Design review of a minibinder against an ApeI dehydratase-like protein

The target was an ApeI dehydratase-like domain-containing protein from Pasteurellaceae.

Target sequence: MSIEQRLMQSELVQNPIWLSETQEENLQIFRAKVPLDLCYFKGHFANFPLVPGVVELQWVKEKIDAYFGKEMQMNRIDNLKFQKFLRPNDEFELTLKWEENKNRIGFQLKTEGEMCASGFVIFKNG

Starting binder sequence: GMTFEEFEEEAVEILEEAGFDEEEIEEAKKALRELHKQFMEEYKGDSDEEREALLDIHNRESLVILRELFLGQ

Structure prediction before any mutation:
């Protein structure tokens, strides 16, 4: 059964494989791996598929929601930057830093020490 | 297929609807342009037709995600 047939017969693989998490004061640190059958590779016939950069934002949002719950609503992202693409089987580290005095979470997503995405999620101060 | 310029215009519209101000939108545009530059570098050995097809898919998938992230759609 091809990878494409498996994706058609099961739930789409939308998330990385989360390997570990560590909490230090105002930091949450998540390690993960990009699965070979990530659904965003479907329909791409290039020899070197890439994770679309905005998918990384989706993963950041989901981790923020899980960590803080949905009581705080995201308003915007400041200082958004993308650099290196993630590829199948890459391991990466997502760091979230809560900055209470600015009501924001800083995020950095890195693979092998190189930045893939970074920014600050700003919450609505209901 | 969808060009980067078309993608960027739609992405800006999403951000404007989500309430981003002008400075925030300019920062986002810079980030999206960097992604596009890296995309073109990664596939520079491919034919123009293959790159355009991949870019179209990449851009359309990205817009779906942006709408979900910022507009809840």
């Amino acid at each position: 059964m091809s990878i494409e047939q498996r994706l058609m017969q099961s739930e789409l693989v939308q998330n990385p494989i989360w390997l570990s998490e560590t909490q230090e004061e105002n930091l949450q640190i998540f390690r993960a791996k990009v699965p070979l059958d990530l659904c965003y590779f479907k329909g791409h016939f290039a020899n070197f598929p890439l994770v679309p950069g905005v998918v990384e934002l989706q993963w950041v949002k989901e981790k923020i929601d899980a960590y803080f719950g949905k009581e705080m609503q995201m308003n915007r992202i400041d200082n958004l930057k993308f650099q290196k693409f993630l590829r199948p089987n890459d391991e990466f580290e997502l760091t979230l830093k809560w900055e209470e005095n600015k009501n924001r979470i800083g995020f950095q997503l890195k693979t092998e020490g190189e930045m893939c995405a970074s920014g600050f999620v700003i919450f609505k101060n209901g | 297929g969808m060009t980067f310029e078309e993608f960027e215009e739609e992405a800006v519209e999403i951000l404007e609807e989500a309430g981003f101000d002008e400075e925030e939108i300019e920062e986002a545009k810079k980030a999206l342009r960097e992604l596009h530059k890296q995309f073109m570098e990664e596939y520079k050995g491919d034919s123009d037709e293959e790159r355009e097809a991949l870019l179209d898919i990449h851009n359309r998938e990205s817009l779906v995600i942006l709408r979900e992230l910022f507009l809840g759609q």

All structures and outcomes described here were computed rather than measured by experiment.

In the first trial, changing the binder's Ala31 to Val seemed to hurt predicted binding. Ala31, in helix 2, had rested against the target's Leu80 and Phe82, whereas the variant could not be placed with confidence. A branched side chain may have been too bulky there, though the uncertain pose could not confirm that. The starting design was kept.

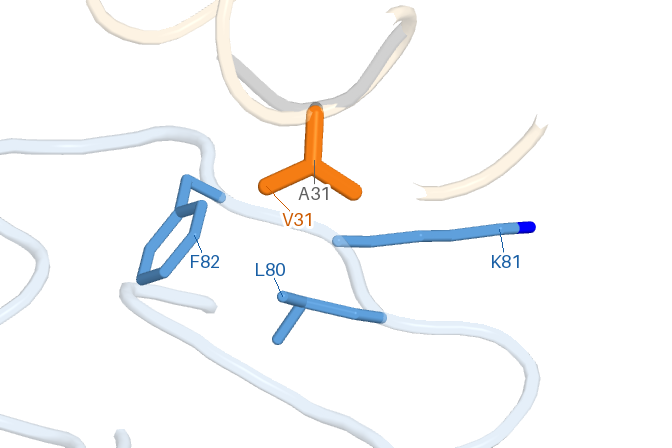
Ala31 to Val, laid onto the earlier design's pose, with the old side chain in gray, the new one in orange and target Leu80, Lys81 and Phe82 in blue. Throughout, dashed lines are the polar contacts of just the one model drawn; the description keeps to bonds found in a majority of the models.

The second trial changed Ile57 to Glu and Glu68 to Arg, both in helix 3. Owing to the pair, the modelled complex strengthened. Ile57 had touched only target His44, while Glu57 also reached Ile3 and Phe45 and hydrogen-bonded to the His44 backbone. Arg68 preserved a hydrogen bond to target Gln58 and added bonds to Gln14 and the Leu7 backbone. Either substitution could have supplied the gain, and both were carried forward.

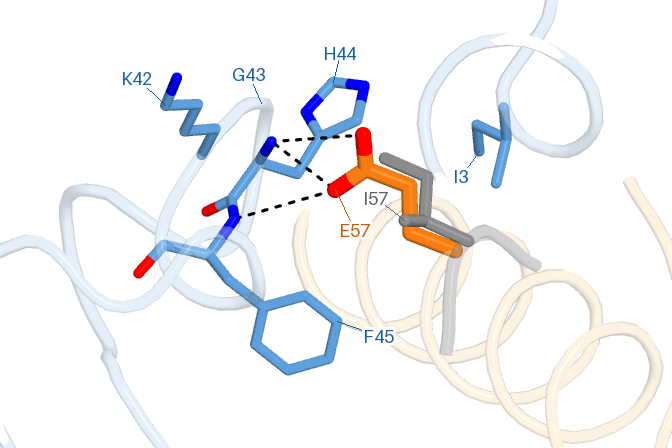
Ile57 to Glu, beside target Ile3, His44 and Phe45.

Glu61 to Ile, within helix 3 of the binder, strongly favored predicted binding. The glutamate had lain against target Ile3 and Leu7 and formed a salt bridge with Arg6. Isoleucine gave up that bridge and settled among target Leu7, Tyr40, Phe45 and Pro52. This largely nonpolar patch probably suited a hydrocarbon side chain much better than a charge, which is costly to remove from water. Ile61 joined the best design so far.

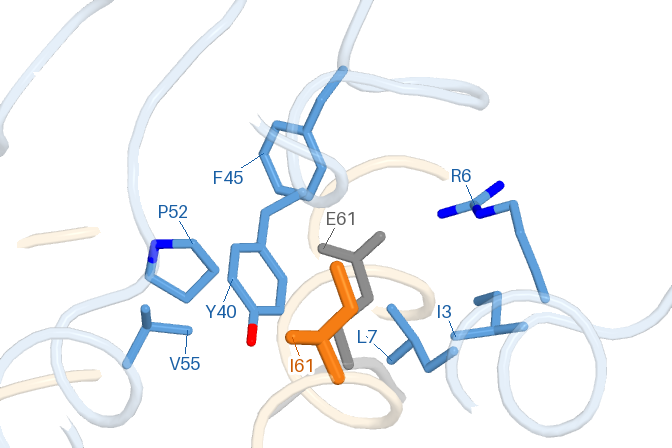
Glu61 to Ile, among target Arg6, Leu7, Tyr40, Phe45 and Pro52.

The Ile65 to Pro change, one turn further along, seemed to hurt predicted binding badly and was dropped. Isoleucine had contacted target Tyr40, Val54, Val55 and Gln58. Proline no longer reached Tyr40, and the binder's Ile61 traded target Pro52 for Ile3. Because proline lacks the backbone hydrogen that a helix uses for bonding, it probably also disturbed helix 3.

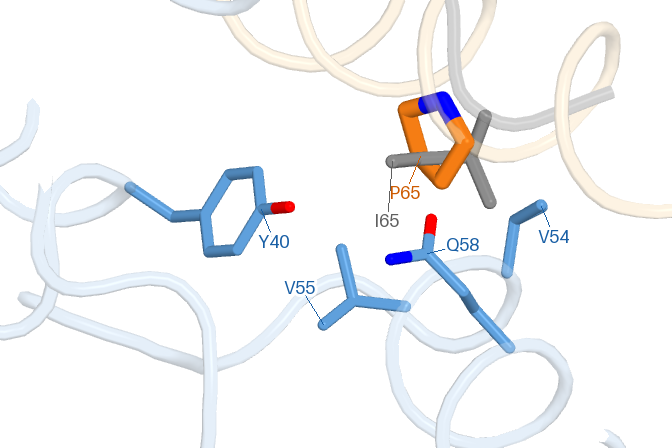
Ile65 to Pro, facing target Tyr40, Val54, Val55 and Gln58.

With Phe20 to Leu in a loop and Ala31 to Tyr in helix 2, the modelled complex weakened greatly. Leu20 lost the phenylalanine's contact with target Asn75. Tyr31 left target Leu80 for Gly53, Phe82 and Phe85, hydrogen-bonding to the Gly53 backbone, and the binder shifted. Its Leu35 and Gln38 came away from target Phe82 and Gln83, respectively. The large ring may have displaced helix 2, but the two effects were not separated. Neither substitution was kept.

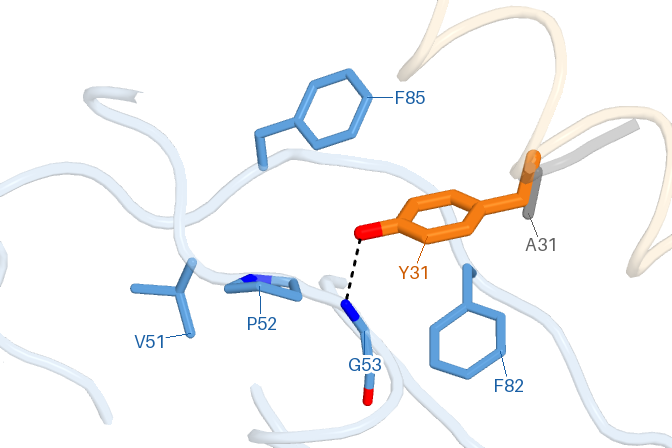
Ala31 to Tyr, with the old binder laid onto the new pose, near target Gly53, Phe82 and Phe85.

Ser62 to Thr, in helix 3, had an essentially neutral influence on predicted binding. Both small side chains touched target Val54. The binder's Gln38 gained a hydrogen bond to the backbone of target Gln83, while its Leu66 lost touch with Val54. The extra methyl group apparently offered no net benefit, and Ser62 stayed.

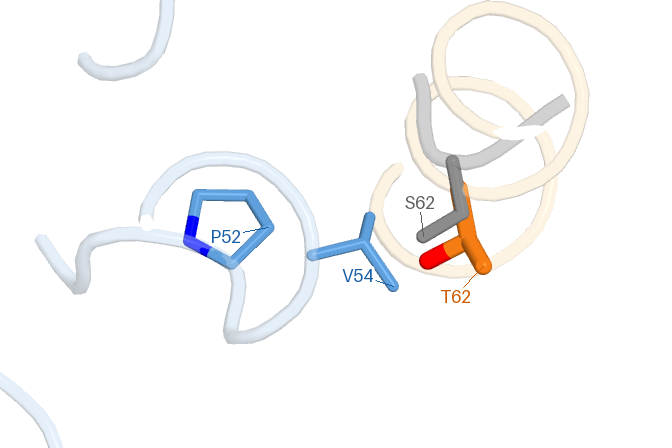
Ser62 to Thr, next to target Pro52 and Val54.

Changing Leu32 to Glu together with Ile65 to Ser seemed to hurt the predicted interaction severely. Leu32, in helix 2, had only grazed target Val54, while Ile65 had been well seated against Tyr40, Val54, Val55 and Gln58. No reliable pose emerged for the variant. Serine may have left that surface uncovered, and glutamate may have unsettled the binder's own core. Both were discarded.

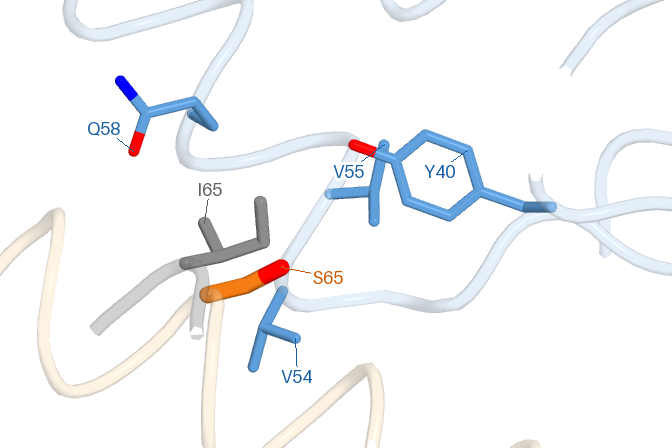
Ile65 to Ser, with target Tyr40, Val54, Val55 and Gln58.

Owing to Asp46 to Leu, in the loop between helices 2 and 3, the modelled complex strengthened. Aspartate had made no lasting contact, but leucine met target Phe48. Nearby, the binder's Tyr43 gained contacts with target Phe45 and Leu50 and a hydrogen bond to the Phe48 backbone. A nonpolar partner for that ring plausibly helped seat this end of the binder. Leu46 was carried forward.

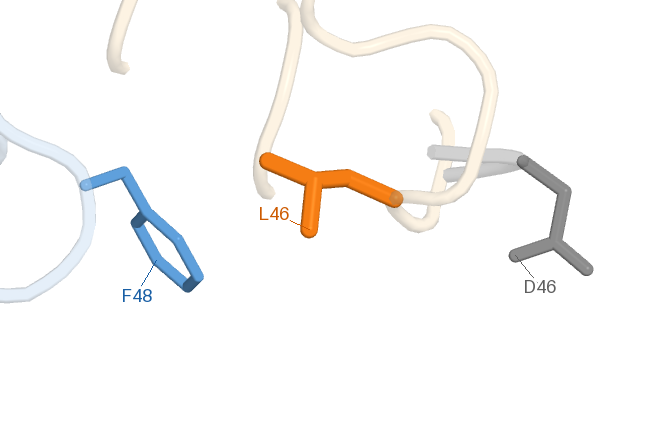
Asp46 to Leu, beside target Phe48.

Phe70 to Arg, near the end of helix 3, disfavored predicted binding. The ring had lain against target Met74 and Ile77, whereas arginine found no consistent partner, presumably because its charge was a poor match for those nonpolar residues. The binder's Phe20 also parted from target Asn75, and its Arg68 lost the bond to Gln58. Phe70 was retained.

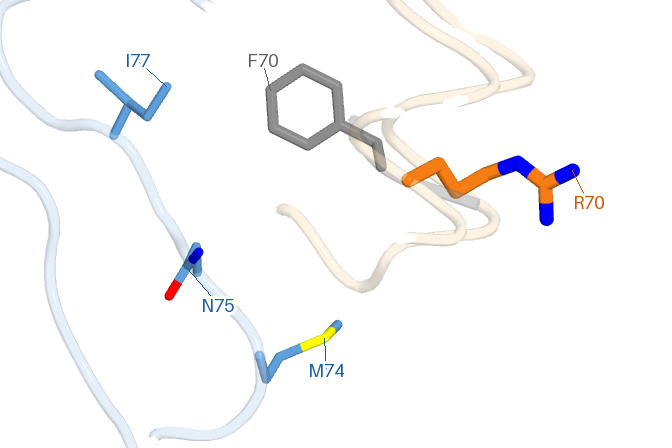
Phe70 to Arg, near target Met74, Asn75 and Ile77.

The next trial combined Glu27 to Leu in helix 2 with Leu54 to Asp in helix 3, which seemed to hurt predicted binding. Leu27 removed a negative charge near target Asp78 but forfeited a hydrogen bond to the Asn79 backbone. Asp54 bonded to the backbone of target Phe45 and Ala46, yet lost leucine's contact with Phe48, and the binder's Phe39 and Tyr43 came off Phe45. The new polar bonds apparently did not repay these losses, and the pair was set aside.

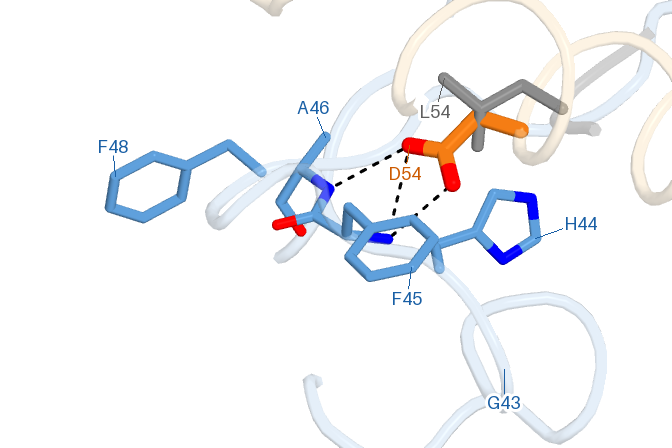
Leu54 to Asp, against target His44, Phe45, Ala46 and Phe48.

After Asp56 to Lys and Leu66 to Glu, both in helix 3, the modelled complex weakened sharply, and its pose became uncertain. Asp56 had merely brushed target Ile3, while Leu66 had leaned on Val54. A charge beside that nonpolar residue seemed the likelier cause, although neither substitution was tested alone. The best design so far was unchanged.

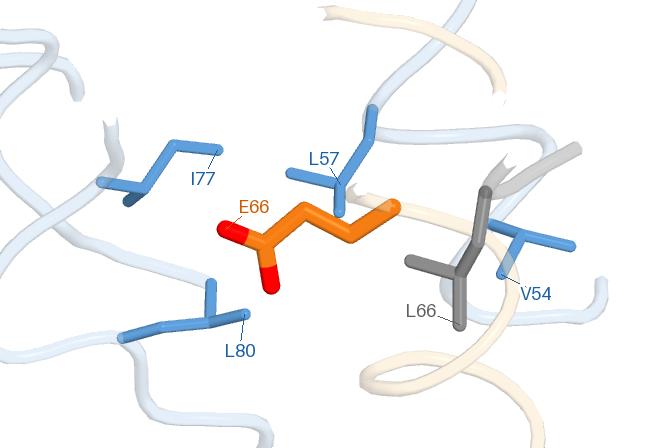
Leu66 to Glu, with target Val54, Leu57, Ile77 and Leu80.

Ala31 to Ser and Leu46 to Tyr, made together, strongly disfavored predicted binding and were not kept. Ser31 hydrogen-bonded to the backbone of target Leu80 and touched Lys81, giving up alanine's nonpolar contacts with Leu80 and Phe82. The binder's Glu27 also lost its bond to target Asn79. In the loop, Tyr46 only skimmed target Phe48, where leucine had been in firm contact. Poorer packing at either site could have been responsible.

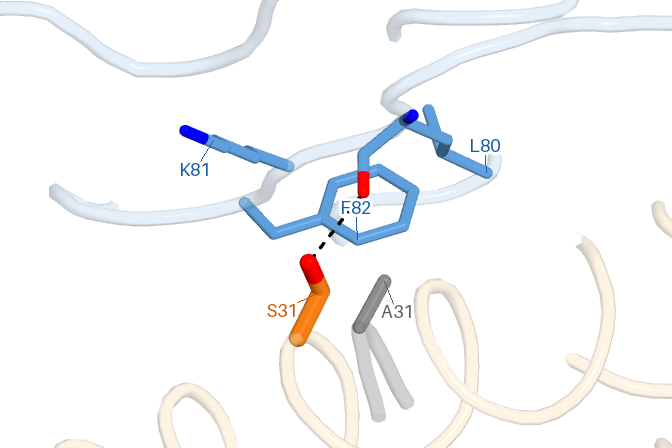
Ala31 to Ser, beside target Leu80, Lys81 and Phe82.

The Glu24 to Asp change, early in helix 2, seemed to do little to predicted binding. The shorter acid kept the salt bridge to target Arg76 and remained close to the like charge of Asp78. Either length apparently served, and Glu24 stayed.

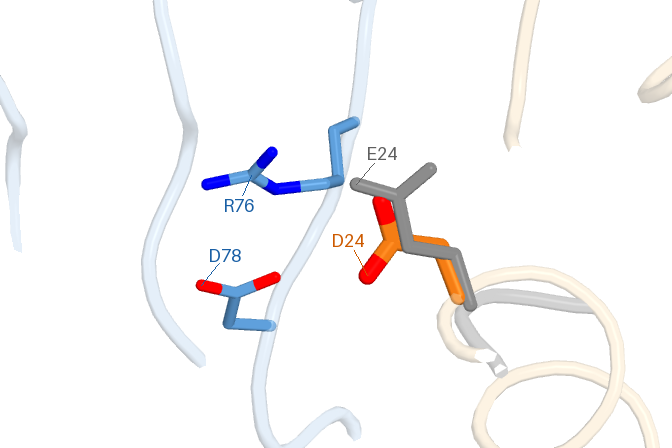
Glu24 to Asp, near target Arg76 and Asp78.

Owing to Leu35 to Glu, in the middle of helix 2, the modelled complex strengthened. Leucine had contacted target Gly53, Phe82 and Phe85. Glutamate still lay against both rings and now hydrogen-bonded to the Gly53 backbone, while the binder's Glu42 gained contact with target Leu50. Its carbon stem probably preserved enough packing while its tip satisfied a backbone donor. Glu35 entered the best design so far.

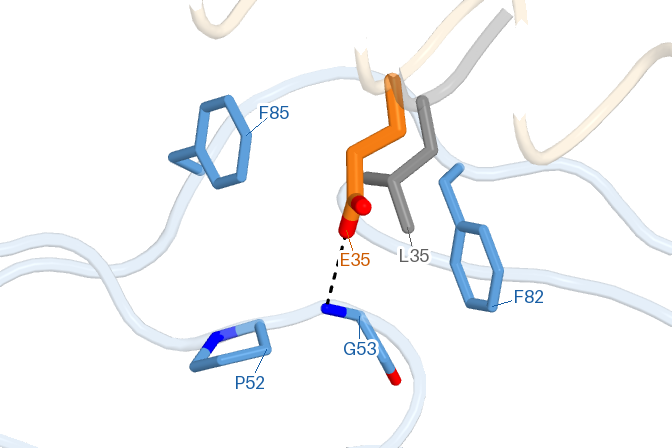
Leu35 to Glu, among target Gly53, Phe82 and Phe85.

Gln38 to Asn, also in helix 2, was about neutral for predicted binding. Either amide touched target Phe85. The binder's Phe39 lost contact with that ring and its Glu42 with target Leu50, apparently at little cost. Gln38 was retained.

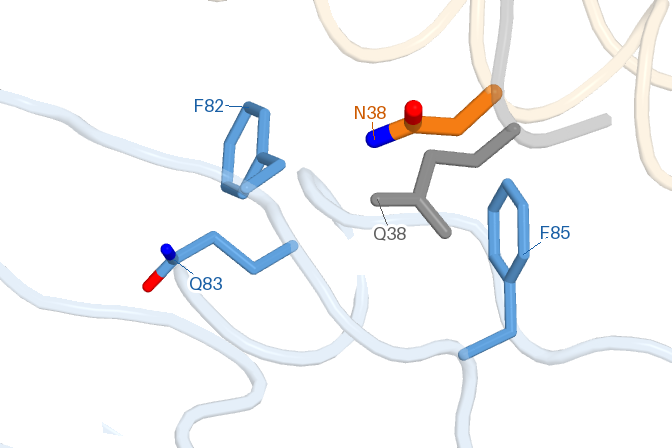
Gln38 to Asn, alongside target Phe82, Gln83 and Phe85.

The Glu57 to Arg change seemed to make little difference to predicted binding. In the best design so far, Glu57 touched target Ile3 and Gly43 and formed a salt bridge with Arg6. Arginine lay against target Ile3 and His44 and bonded to the backbone of Tyr40 and Lys42. One set of polar interactions may have replaced another, allowing either charge. Glu57 stayed.

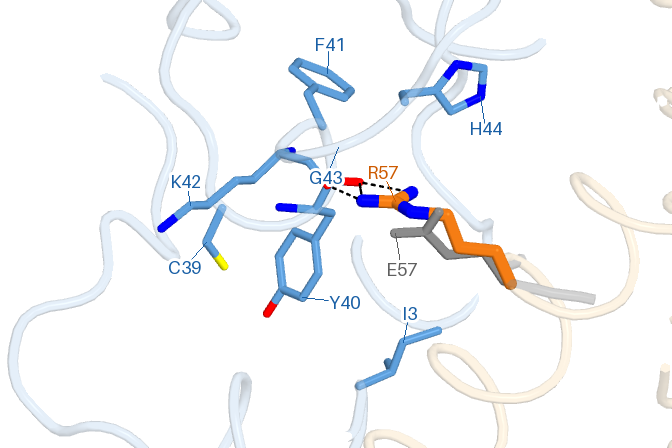
Glu57 to Arg, near target Ile3, Tyr40, Lys42 and His44.

Owing to Leu69 to Trp, late in helix 3, the modelled complex weakened. Tryptophan kept leucine's contacts with target Leu57 and Lys61 and extended to Met72 and Ile77, but left Gln58. The binder's Ile65 lost target Val55, and its Phe70 lost Met74. The larger ring seemed to gain its reach at its neighbors' expense, and Leu69 was kept.

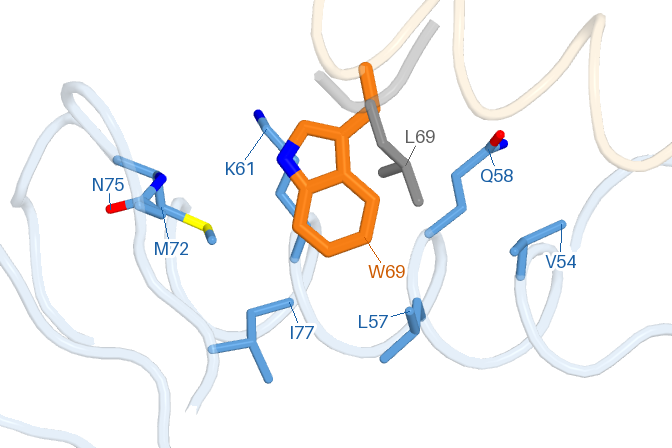
Leu69 to Trp, among target Leu57, Gln58, Lys61, Met72 and Ile77.

Ile65 to Val had a roughly neutral influence on predicted binding. Valine met the same target residues, Tyr40, Val54, Val55 and Gln58, suggesting that a slightly smaller branched, nonpolar side chain could still cover this patch. Ile65 remained in place.

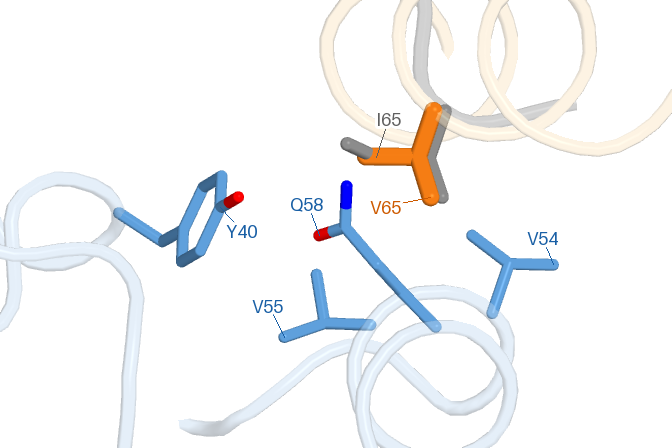
Ile65 to Val, facing target Tyr40, Val54, Val55 and Gln58.

Changing Glu27 to Ser along with Arg68 to Met seemed to leave predicted binding about as it was. Ser27 kept the hydrogen bond to the backbone of target Asn79 and added one to that of Leu80. Met68 gave up arginine's bonds to target Leu7 and Gln14 and scarcely reached Gln58. A gain may have offset a loss, or both may have mattered little. Neither substitution was adopted.

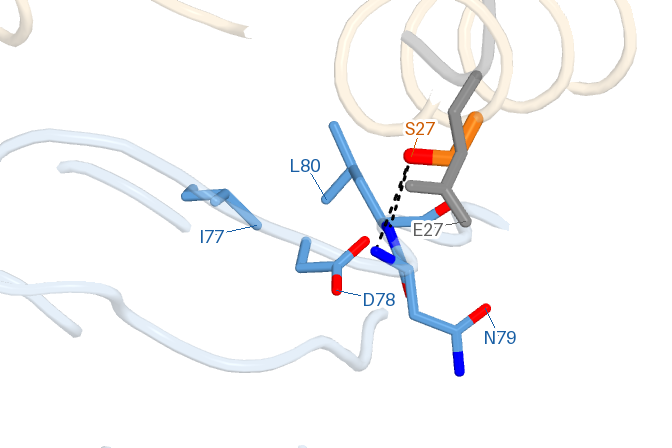
Glu27 to Ser, beside target Asp78, Asn79 and Leu80.

The best design overall carried Leu35 to Glu, Asp46 to Leu, Ile57 to Glu, Glu61 to Ile and Glu68 to Arg. It ranked far above the starting design, and its interface was predicted with confidence.

Final binder sequence: GMTFEEFEEEAVEILEEAGFDEEEIEEAKKALREEHKQFMEEYKGLSDEEREALLDEHNRISLVILRRLFLGQ

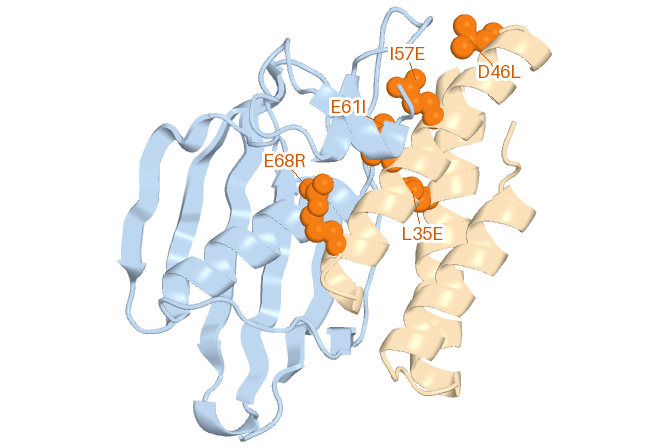
The whole final complex, with the target in pale blue, the binder in pale orange and the side chains that differ from the start as orange spheres.

The predictions favored a nonpolar face on binder helix 3, with Ile61 against target Leu7 and Tyr40, isoleucine or valine at 65 over Val54 and Val55, Leu66 beside Val54, Leu69 against Leu57, and Phe70 on Met74 and Ile77. On helix 2, they favored a small alanine at 31 next to target Leu80, and a glutamate at 35 that could reach the Gly53 backbone while touching Phe82 and Phe85. Leucine was preferred at binder position 46, although its contact with target Phe48 did not persist in the final model. Among the binder's polar positions there was more latitude, with either acid at 24, either amide at 38, glutamate or arginine at 57, and serine or threonine at 62.

The predictions disfavored a binder with glutamate at 61, arginine at 70, proline at 65, tryptophan at 69 or valine at 31. Paired substitutions also cast doubt on tyrosine or serine at 31, serine at 65 and acids at 32, 54 and 66, without isolating any of them. Overall, they favored closely fitting nonpolar side chains, with hydrogen bonds added where the surrounding packing could be preserved.